The target is a RusA family crossover junction endodeoxyribonuclease from Betaproteobacteria, possibly a single domain of it. The site combines a leucine-rich helix face, the N-terminal strand and a loop near the C-terminus.

Target sequence: MILLPYPVSANRYWRTFRNRTVRSAEATKYRKEAQLAFLLAGSKKIDGPVRVAIKFHPRANKDGGASKSRLDIDNVIKVTLDALNGLAYDDDKQVVAVSAELSTPIPCGGLTVTMEAA

Starting nanobody: EVQLVESGGGLVQPGGSLRLSCAASGRTSSIKGVGWFRQAPGQEREFVALINAIEDKTDYSDSAKGRFTISRDNAKNTVYLQMNSLKPEDTGVYFCAALVWGYSIEIYWGQGTQVTVSS

Here is the predicted structure of the unmutated complex.
């Protein structure tokens, strides 16, 4: 189980540069944060097919309810899978199943990610 | 909230040594681990070393193994990176990062400290 900070939005994660899609500086930083979290969790790279399960924790409002300004879950999936590419697996084509669901809000939001060999 | 301040960078000749410090303040009891990263001009930040706050388990990049040692002093809320046998390719800005896990999941970064290894 890997605990990640609130993801960078897809609109800020990728940028257009000379007609190419490239990772932004924010994305590159987020990927280094993911590397730290992955290593601290004692996680190991999976060499074959992998199943990824994502729990998306929205930012909590002052009353404890979920912020309405949360990212769309499909954008969360895209960013999460890219952030783990080169860490949990060498090629995102190894991901044969992905699930994502909203979970309990927490003060700064975040992700809980589990991965298993398929 | 957690604040991290790096110190101990400087100019050193190849083969020399430096000790970097990452001093943490604020809600330091929630820190699960601390890592060091470095960034040369025009390059991505790259992992150097980490220490887990629970069992003091450490991990190192290939370039750091055998030369660098990460450690911590809980009384001072400070993590150290001892760098020996420094090479010009170790030149860059060194950043510490802390993973906080408690009521929230956050990573805090320090401002960086410059390390320059030149003959």
């Amino acid at each position: 189980m890997i605990l990640l900070p609130y993801p960078v939005s897809a609109n800020r994660y990728w940028r257009t540069f000379r007609n190419r899609t490239v990772r932004s500086a924010e994305a590159t930083k987020y990927r280094k944060e993911a590397q730290l979290a992955f290593l601290l969790a004692g996680s190991k790279k999976i060499d074959g097919p992998v199943r990824v399960a994502i729990k998306f924790h929205p930012r909590a409002n002052k009353d404890g309810g979920a912020s309405k300004s949360r990212l769309d879950i499909d954008n969360v999936i895209k960013v999460t899978l890219d952030a783990l590419n080169g860490l949990a697996y060498d090629d995102d084509k190894q991901v044969v199943a992905v699930s994502a669901e909203l979970s309990t809000p927490i003060p700064c939001g975040g992700l809980t990610v589990t991965m298993e060999a398929a | 909230e957690v604040q991290l301040v790096e110190s101990g960078g400087g100019l050193v000749q190849p083969g020399g040594s430096l000790r970097l410090s990452c001093a943490a303040s604020g809600r330091t009891s929630s820190i699960k681990g601390v890592g060091w990263f470095r960034q040369a001009p025009g390059q991505e930040r790259e992992f150097v070393a980490l220490i887990n706050a629970i069992e003091d388990k450490t991990d190192y990049s290939d370039s750091a193994k055998g030369r660098f040692t990460i450690s911590r002093d809980n009384a001072k809320n400070t993590v150290y990176l001892q760098m020996n046998s420094l090479k010009p390719e170790d030149t860059g800005v060194y950043f510490c990062a802390a993973l906080v896990w408690g009521y929230s999941i956050e990573i805090y970064w320090g401002q960086g400290t410059q390390v320059t290894v030149s003959s």

All structures and outcomes here are computed, so each verdict on binding is a prediction from a modelled interface and not a measurement. Numbering is sequential along each chain, and residues belong to the binder unless marked as the target's.

## Mutant 1

In CDR3, W101 rests on target L3 and S104 on target C108. What do W101->Y and S104->D do?

Result: The pair is predicted to be strongly deleterious. No reliable pose emerges, so contacts cannot explain the loss.

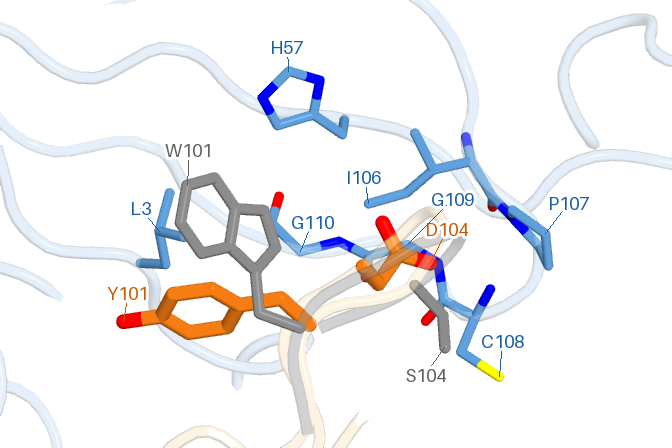
W101->Y and S104->D overlaid on the earlier pose near target L3 and C108, with old side chains gray, new ones orange and target residues blue. The close-ups each come from a single predicted structure, whose polar contacts are dashed; a bond that most other predictions lack is treated as absent in the text.

## Mutant 2

G35 in CDR1 grazes target L36. In CDR2, L50 covers target L36, L39 and L40, while I51 grazes target L40. How do G35->F, L50->I and I51->L fare?

Result: They are predicted to be neutral and are not kept. In a different pose, F35 meets target L40, I50 meets target M1 and L3, and L51 has no stable partner. One hydrophobic arrangement seems to replace another.

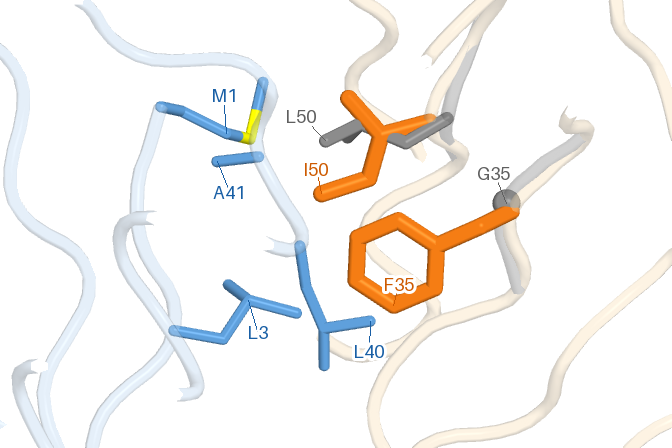
L50->I and G35->F near target M1, L3 and L40, with the old binder overlaid on the new pose.

## Mutant 3

I51 brushes target L40, L99 lies against target A37 and L40, and Y103 against target P107. What follows from I51->R, L99->F and Y103->F?

Result: The modelled interaction gets much weaker. Without a dependable pose, no one substitution can be blamed.

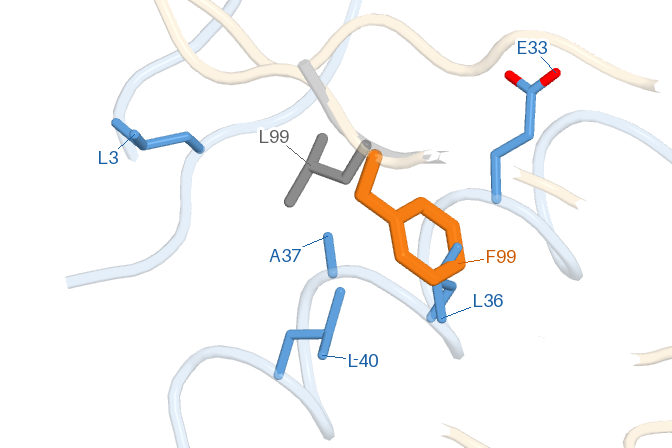
L99->F overlaid on the earlier pose near target L3, A37 and L40.

## Mutant 4

L50 sits on target L36, L39 and L40, and S104 on target C108. What happens with L50->F and S104->N?

Result: The modelled interaction becomes far weaker, with no trustworthy pose. A rigid ring might crowd the helix, but its effect is not isolated.

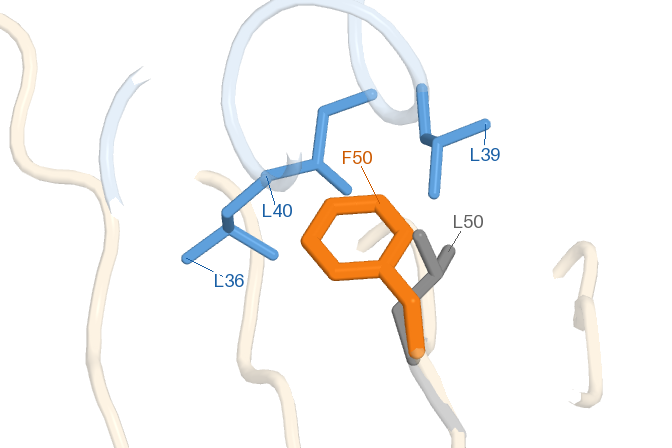
L50->F overlaid on the earlier pose beside target L36, L39 and L40.

## Mutant 5

G33 skims target L40, D56 has no stable partner, and W101 contacts target L3. How do G33->A, D56->G and W101->P perform?

Result: They are predicted to be highly deleterious, and no clear pose forms. Proline removes an aromatic surface and constrains the backbone, which may contribute.

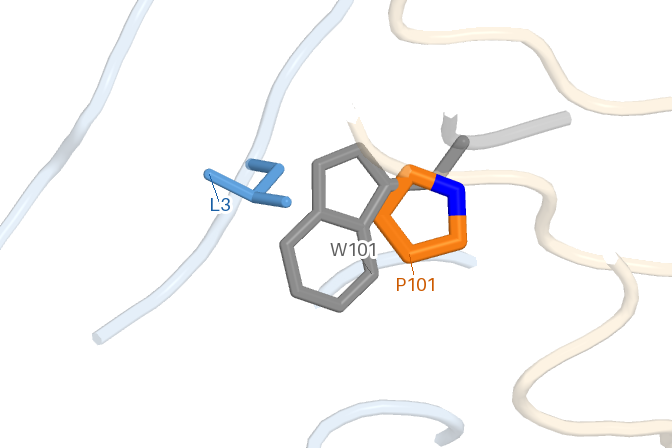
W101->P beside target L3.

## Mutant 6

S104 and E106, both in CDR3, touch target C108. What is the effect of S104->A and E106->R?

Result: The modelled interaction gets stronger, making this the best design so far. A104 stays on target C108, while R106 makes no lasting contact. The pose shifts: K32 and I54 reach target L3, and D59 forms a salt bridge with target K44. Framework residues E44, R45 and F47 give up contacts with target T28, K32 and Q35, respectively. The gain may come from this repositioning.

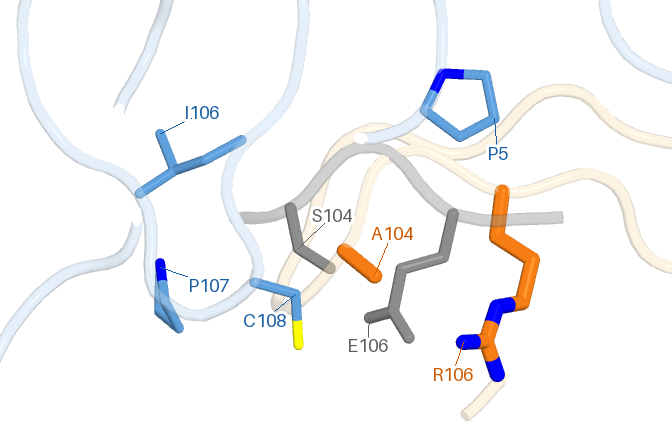
S104->A and E106->R near target P5, I106, P107 and C108.

## Mutant 7

D59 in CDR2 pairs with target K44, and A97 in CDR3 grazes target L40. What do D59->K and A97->D bring?

Result: A much weaker modelled interaction. K59 lies on target L39, D97 brushes target L36, and the shifted binder loses several contacts with target L3. Reversing the charge opposite a lysine probably hurts, as may placing an acid near leucines.

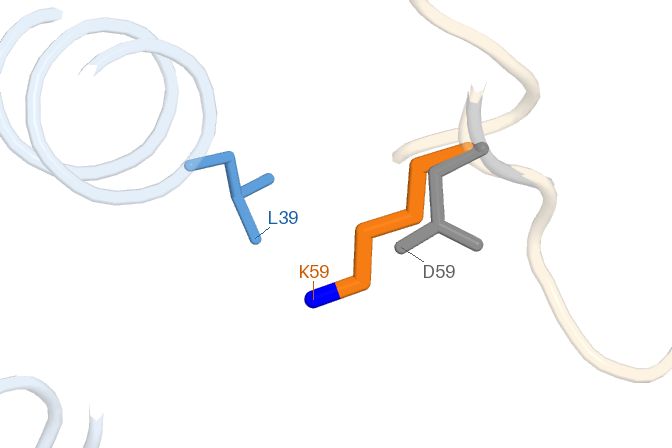
D59->K near target L39, with the old binder overlaid on the new pose.

## Mutant 8

A97 lightly touches target L40, and L99 now contacts target L3 and L40. How do A97->S and L99->I compare?

Result: They are predicted to be strongly deleterious. The pose shifts, leaving S97 skimming target L36 and I99 on target A37 and L40. K32 and I54 leave target L3, and the D59 salt bridge breaks. Isoleucine branches close to the backbone and may fit poorly, though serine could share the blame.

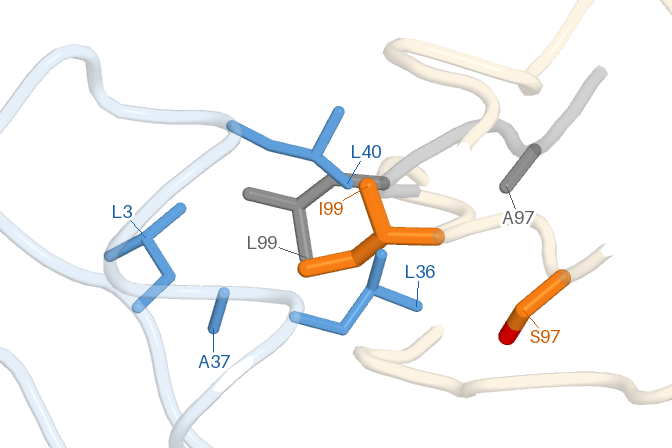
L99->I and A97->S among target L3, L36, A37 and L40.

## Mutant 9

L99 spans target L3 and L40, while G102 brushes target P107. What comes of L99->D and G102->D?

Result: The modelled interaction gets far weaker. D99 retains only target L40, D102 finds no regular partner, and I54 leaves target L3. Burying a charge among leucines is a likely cost.

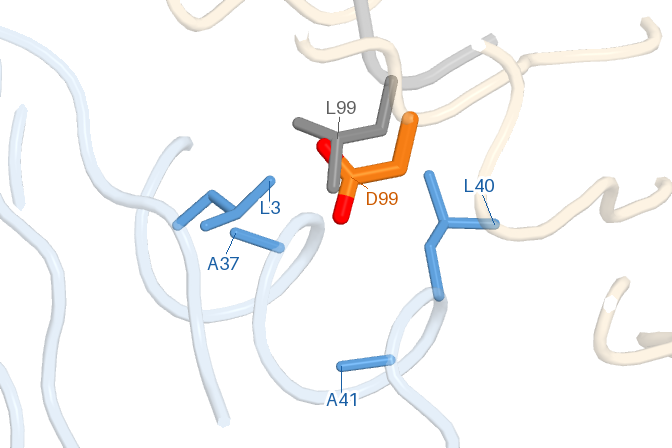
L99->D near target L3, A37, L40 and A41.

## Mutant 10

I54 in CDR2 touches target L3, and L99 touches target L3 and L40. What about I54->P with L99->V?

Result: The pair is predicted to be deleterious. V99 keeps both partners, but P54 loses its own. N52 also loses a hydrogen bond to the backbone of target L40, and I105 leaves target P5. Proline may reshape CDR2, or valine may fill the space less well.

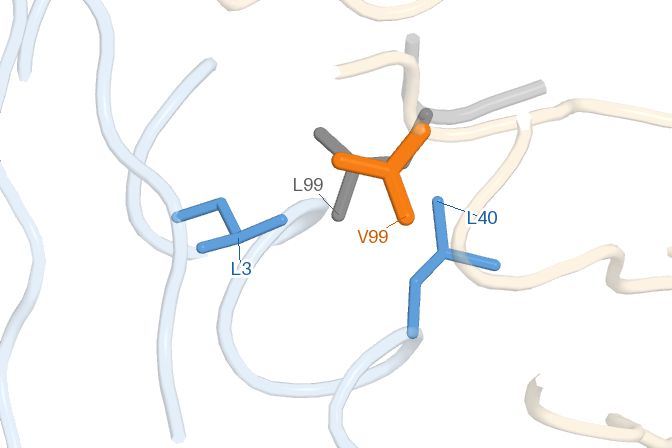
L99->V with target L3 and L40.

## Mutant 11

Y103 rests on target P107 and shares a backbone hydrogen bond with target C108, which A104 also touches. I105 nestles among target L3, L4, P5, I106 and G110. How do Y103->R, A104->L and I105->P fare?

Result: The modelled interaction becomes much weaker, and no credible pose remains. Changing three adjacent contact residues plausibly disrupts the fit of CDR3.

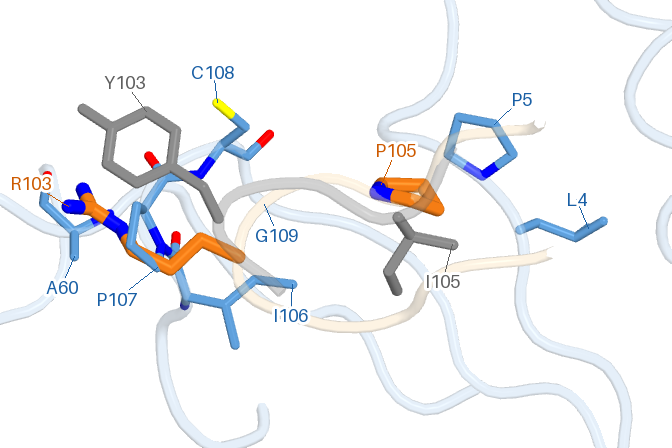
I105->P and Y103->R overlaid on the earlier pose near target L4, P5, P107 and C108.

## Mutant 12

K32 in CDR1 lies on target L3, and L99 on target L3 and L40. What do K32->Y and L99->Q do?

Result: They are predicted to be beneficial, and both enter the best design so far. Y32 covers target M1, L3 and A41 and hydrogen-bonds to the backbone of target M1. Q99 touches target A37 and bonds to the backbone of target L3. Uncharged donors seem to suit backbone groups within this greasy patch, outweighing contacts lost by I54 and W101.

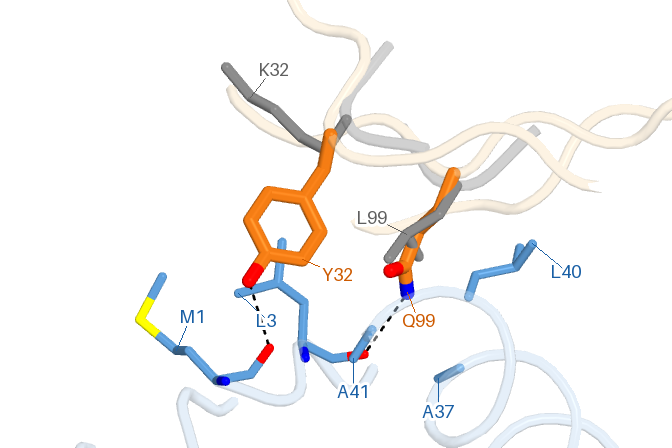
L99->Q and K32->Y with target M1, L3, A37 and A41.

## Mutant 13

D56 has no regular partner, and W101 sits on target L3. What follows from D56->G and W101->F?

Result: The modelled interaction gets weaker. F101 reaches target L3, H57 and I106, but Y32 and N52 lose their hydrogen bonds to the target backbone. Glycine may loosen CDR2, offsetting the added packing.

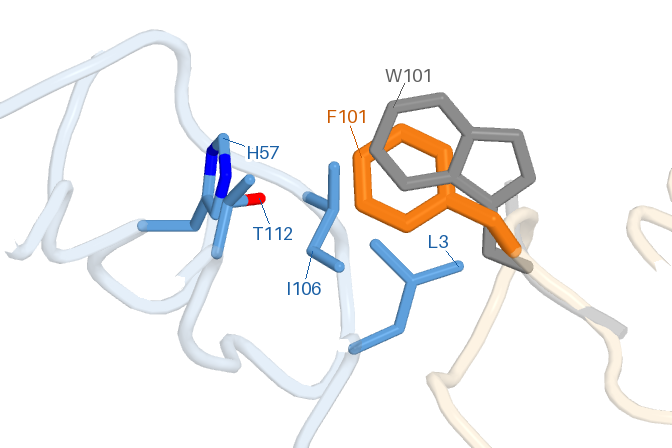
W101->F near target L3, H57, I106 and T112.

## Mutant 14

Y103 lies along target P107 and C108, and I107 against target L36 and L40. How do Y103->D and I107->L perform?

Result: The pair is predicted to be highly deleterious. D103 loses the loop packing and backbone hydrogen bond, merely brushing target E33, and L107 only grazes target L40. CDR3 appears to lose two footholds at once.

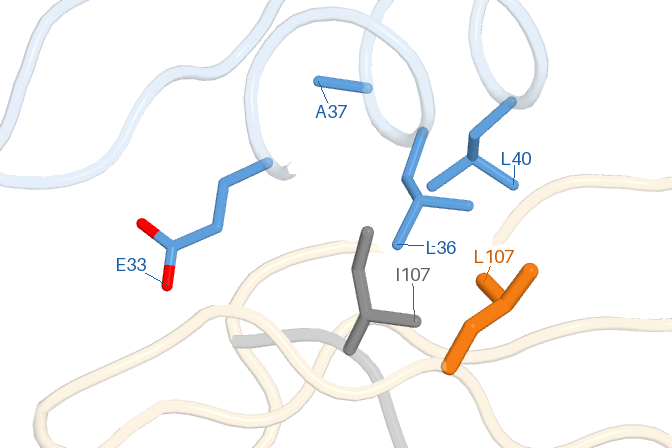
I107->L beside target E33, L36, A37 and L40.

## Mutant 15

D59 pairs with target K44, while Y103 contacts target P107 and C108. What happens with D59->Q and Y103->W?

Result: The modelled interaction gets much weaker. W103 preserves the tyrosine's contacts. Q59 trades the salt bridge for packing and a backbone hydrogen bond at target G42, which K57 lets go. The missing charge pair is the likelier cause, though it is not tested alone.

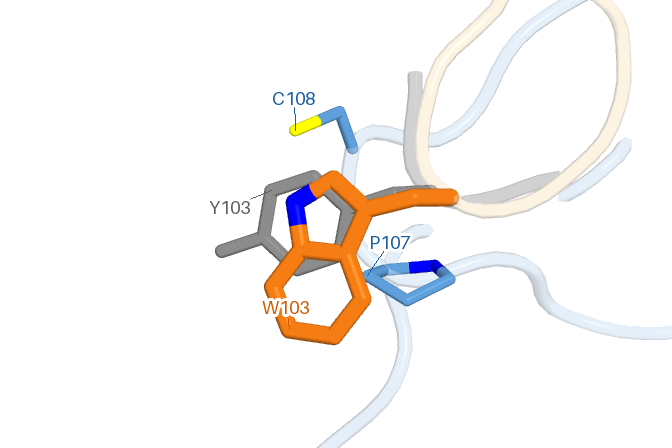
Y103->W against target P107 and C108.

## Mutant 16

G33 skims target L40, I54 now lacks a stable partner, and W101 touches target L3. What is the effect of G33->S, I54->R and W101->F?

Result: The modelled interaction gets stronger, and all three join the best design so far. S33 hydrogen-bonds to the backbone of target L40, F101 fits against target L3, I106 and T112, and R54 makes no lasting contact. E55 and K57 gain bonds to the backbone of target M1 and A41, respectively, while Y32 loses its own. Since W101->F also occurs in the weaker-ranked mutant 13, the accompanying substitutions probably make the difference.

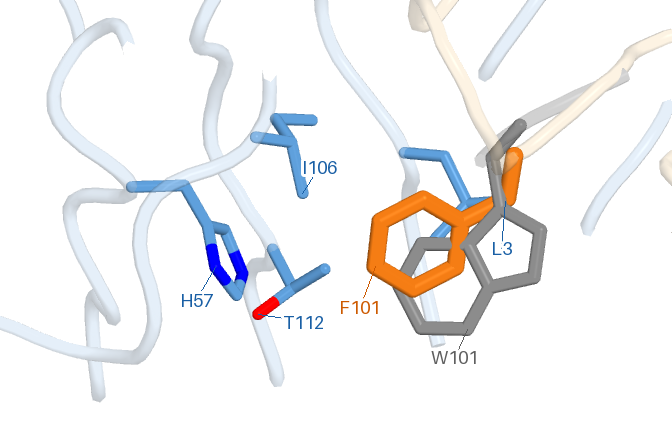
W101->F among target L3, H57, I106 and T112.

## Mutant 17

K57 in CDR2 hydrogen-bonds to the backbone of target A41 and G42, and I107 contacts target L36 and L40. How do K57->Y and I107->V compare?

Result: They are predicted to be deleterious. V107 keeps both leucines, but Y57 bonds only to target A41, and E55 loses its bond to target M1. Lysine's flexible amine may serve neighbouring carbonyls better than a tyrosine hydroxyl does.

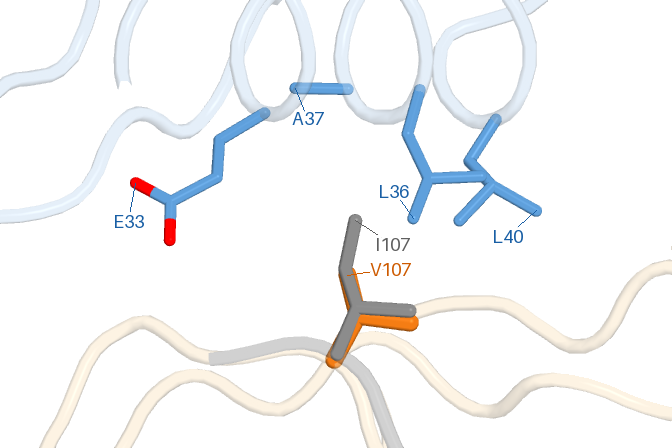
I107->V beside target E33, L36, A37 and L40.

## Mutant 18

D59 forms its salt bridge with target K44, and G102 grazes target I106 and P107. What do D59->E and G102->T bring?

Result: The modelled interaction becomes weaker. E59 keeps the bridge and adds contact with target G42, while T102 grazes the same residues as glycine. The contacts do not explain the decline.

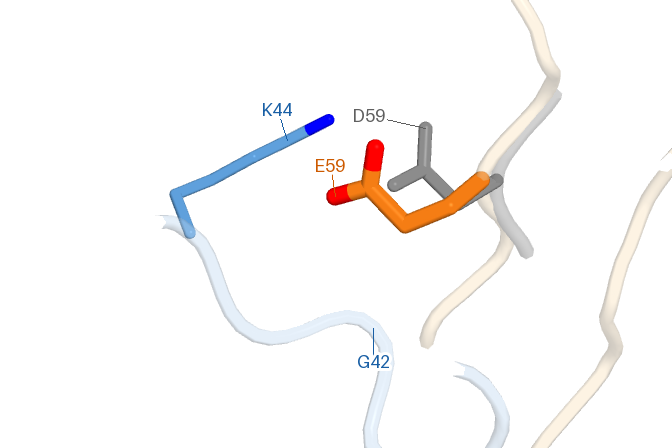
D59->E with target G42 and K44.

## Mutant 19

A97 brushes target L40, G102 brushes target I106 and P107, and I105 sits among target L3, L4, P5, I106 and G110. What comes of A97->G, G102->R and I105->N?

Result: They are predicted to be strongly deleterious. G97 and R102 make only glancing contacts. N105 hydrogen-bonds to the backbone of target L4 and L111 but packs against target L4 alone, and F101 and Y103 lose some packing too. The new bonds apparently cannot repay the lost hydrophobic contact.

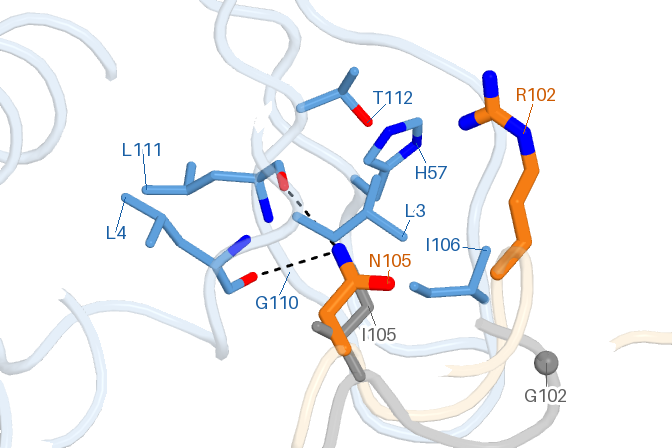
I105->N and G102->R near target L3, L4, I106, G110 and L111.

## What this target wants

The best design overall is mutant 16, carrying K32->Y, G33->S, I54->R, L99->Q, W101->F, S104->A and E106->R. Its modelled interaction is far stronger than the starting design's, and its interface is predicted with confidence.

Final sequence: EVQLVESGGGLVQPGGSLRLSCAASGRTSSIYSVGWFRQAPGQEREFVALINAREDKTDYSDSAKGRFTISRDNAKNTVYLQMNSLKPEDTGVYFCAAQVFGYAIRIYWGQGTQVTVSS

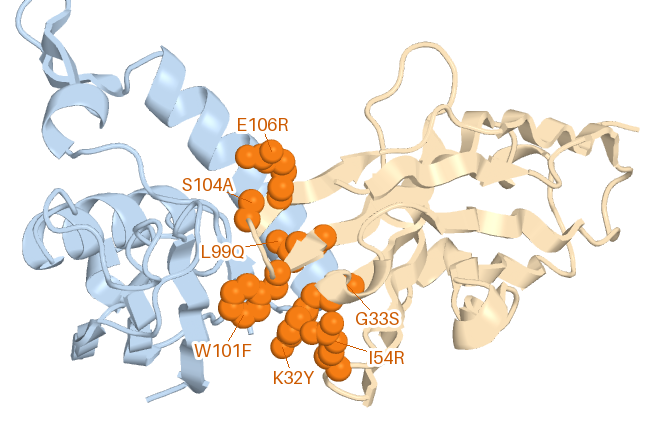
The final complex, with the target pale blue, the binder pale orange and side chains that differ from the start as orange spheres.

The predictions favor a largely hydrophobic CDR3 spanning strand, loop and helix. I105 lies between the target's N-terminal residues and C-terminal loop, aromatic F101 covers target L3, Y103 and small A104 meet target C108, and I107 rests on target L36 and L40. F37, F47, L50 and W109 add further cover for the helix leucines.

Around this core, they favor hydrogen bonds to the target backbone from Q99, S33 and K57, a tyrosine at position 32 over target M1 and L3, and aspartate at position 59 opposite target K44.

They disfavor designs that remove that salt bridge, put acids at positions 97, 99 or 103, introduce proline into the contacting loops, or make position 105 polar. Even conservative swaps at positions 99 and 107 appear in poorer designs. Because every mutant combines substitutions, these preferences for individual positions remain inferences.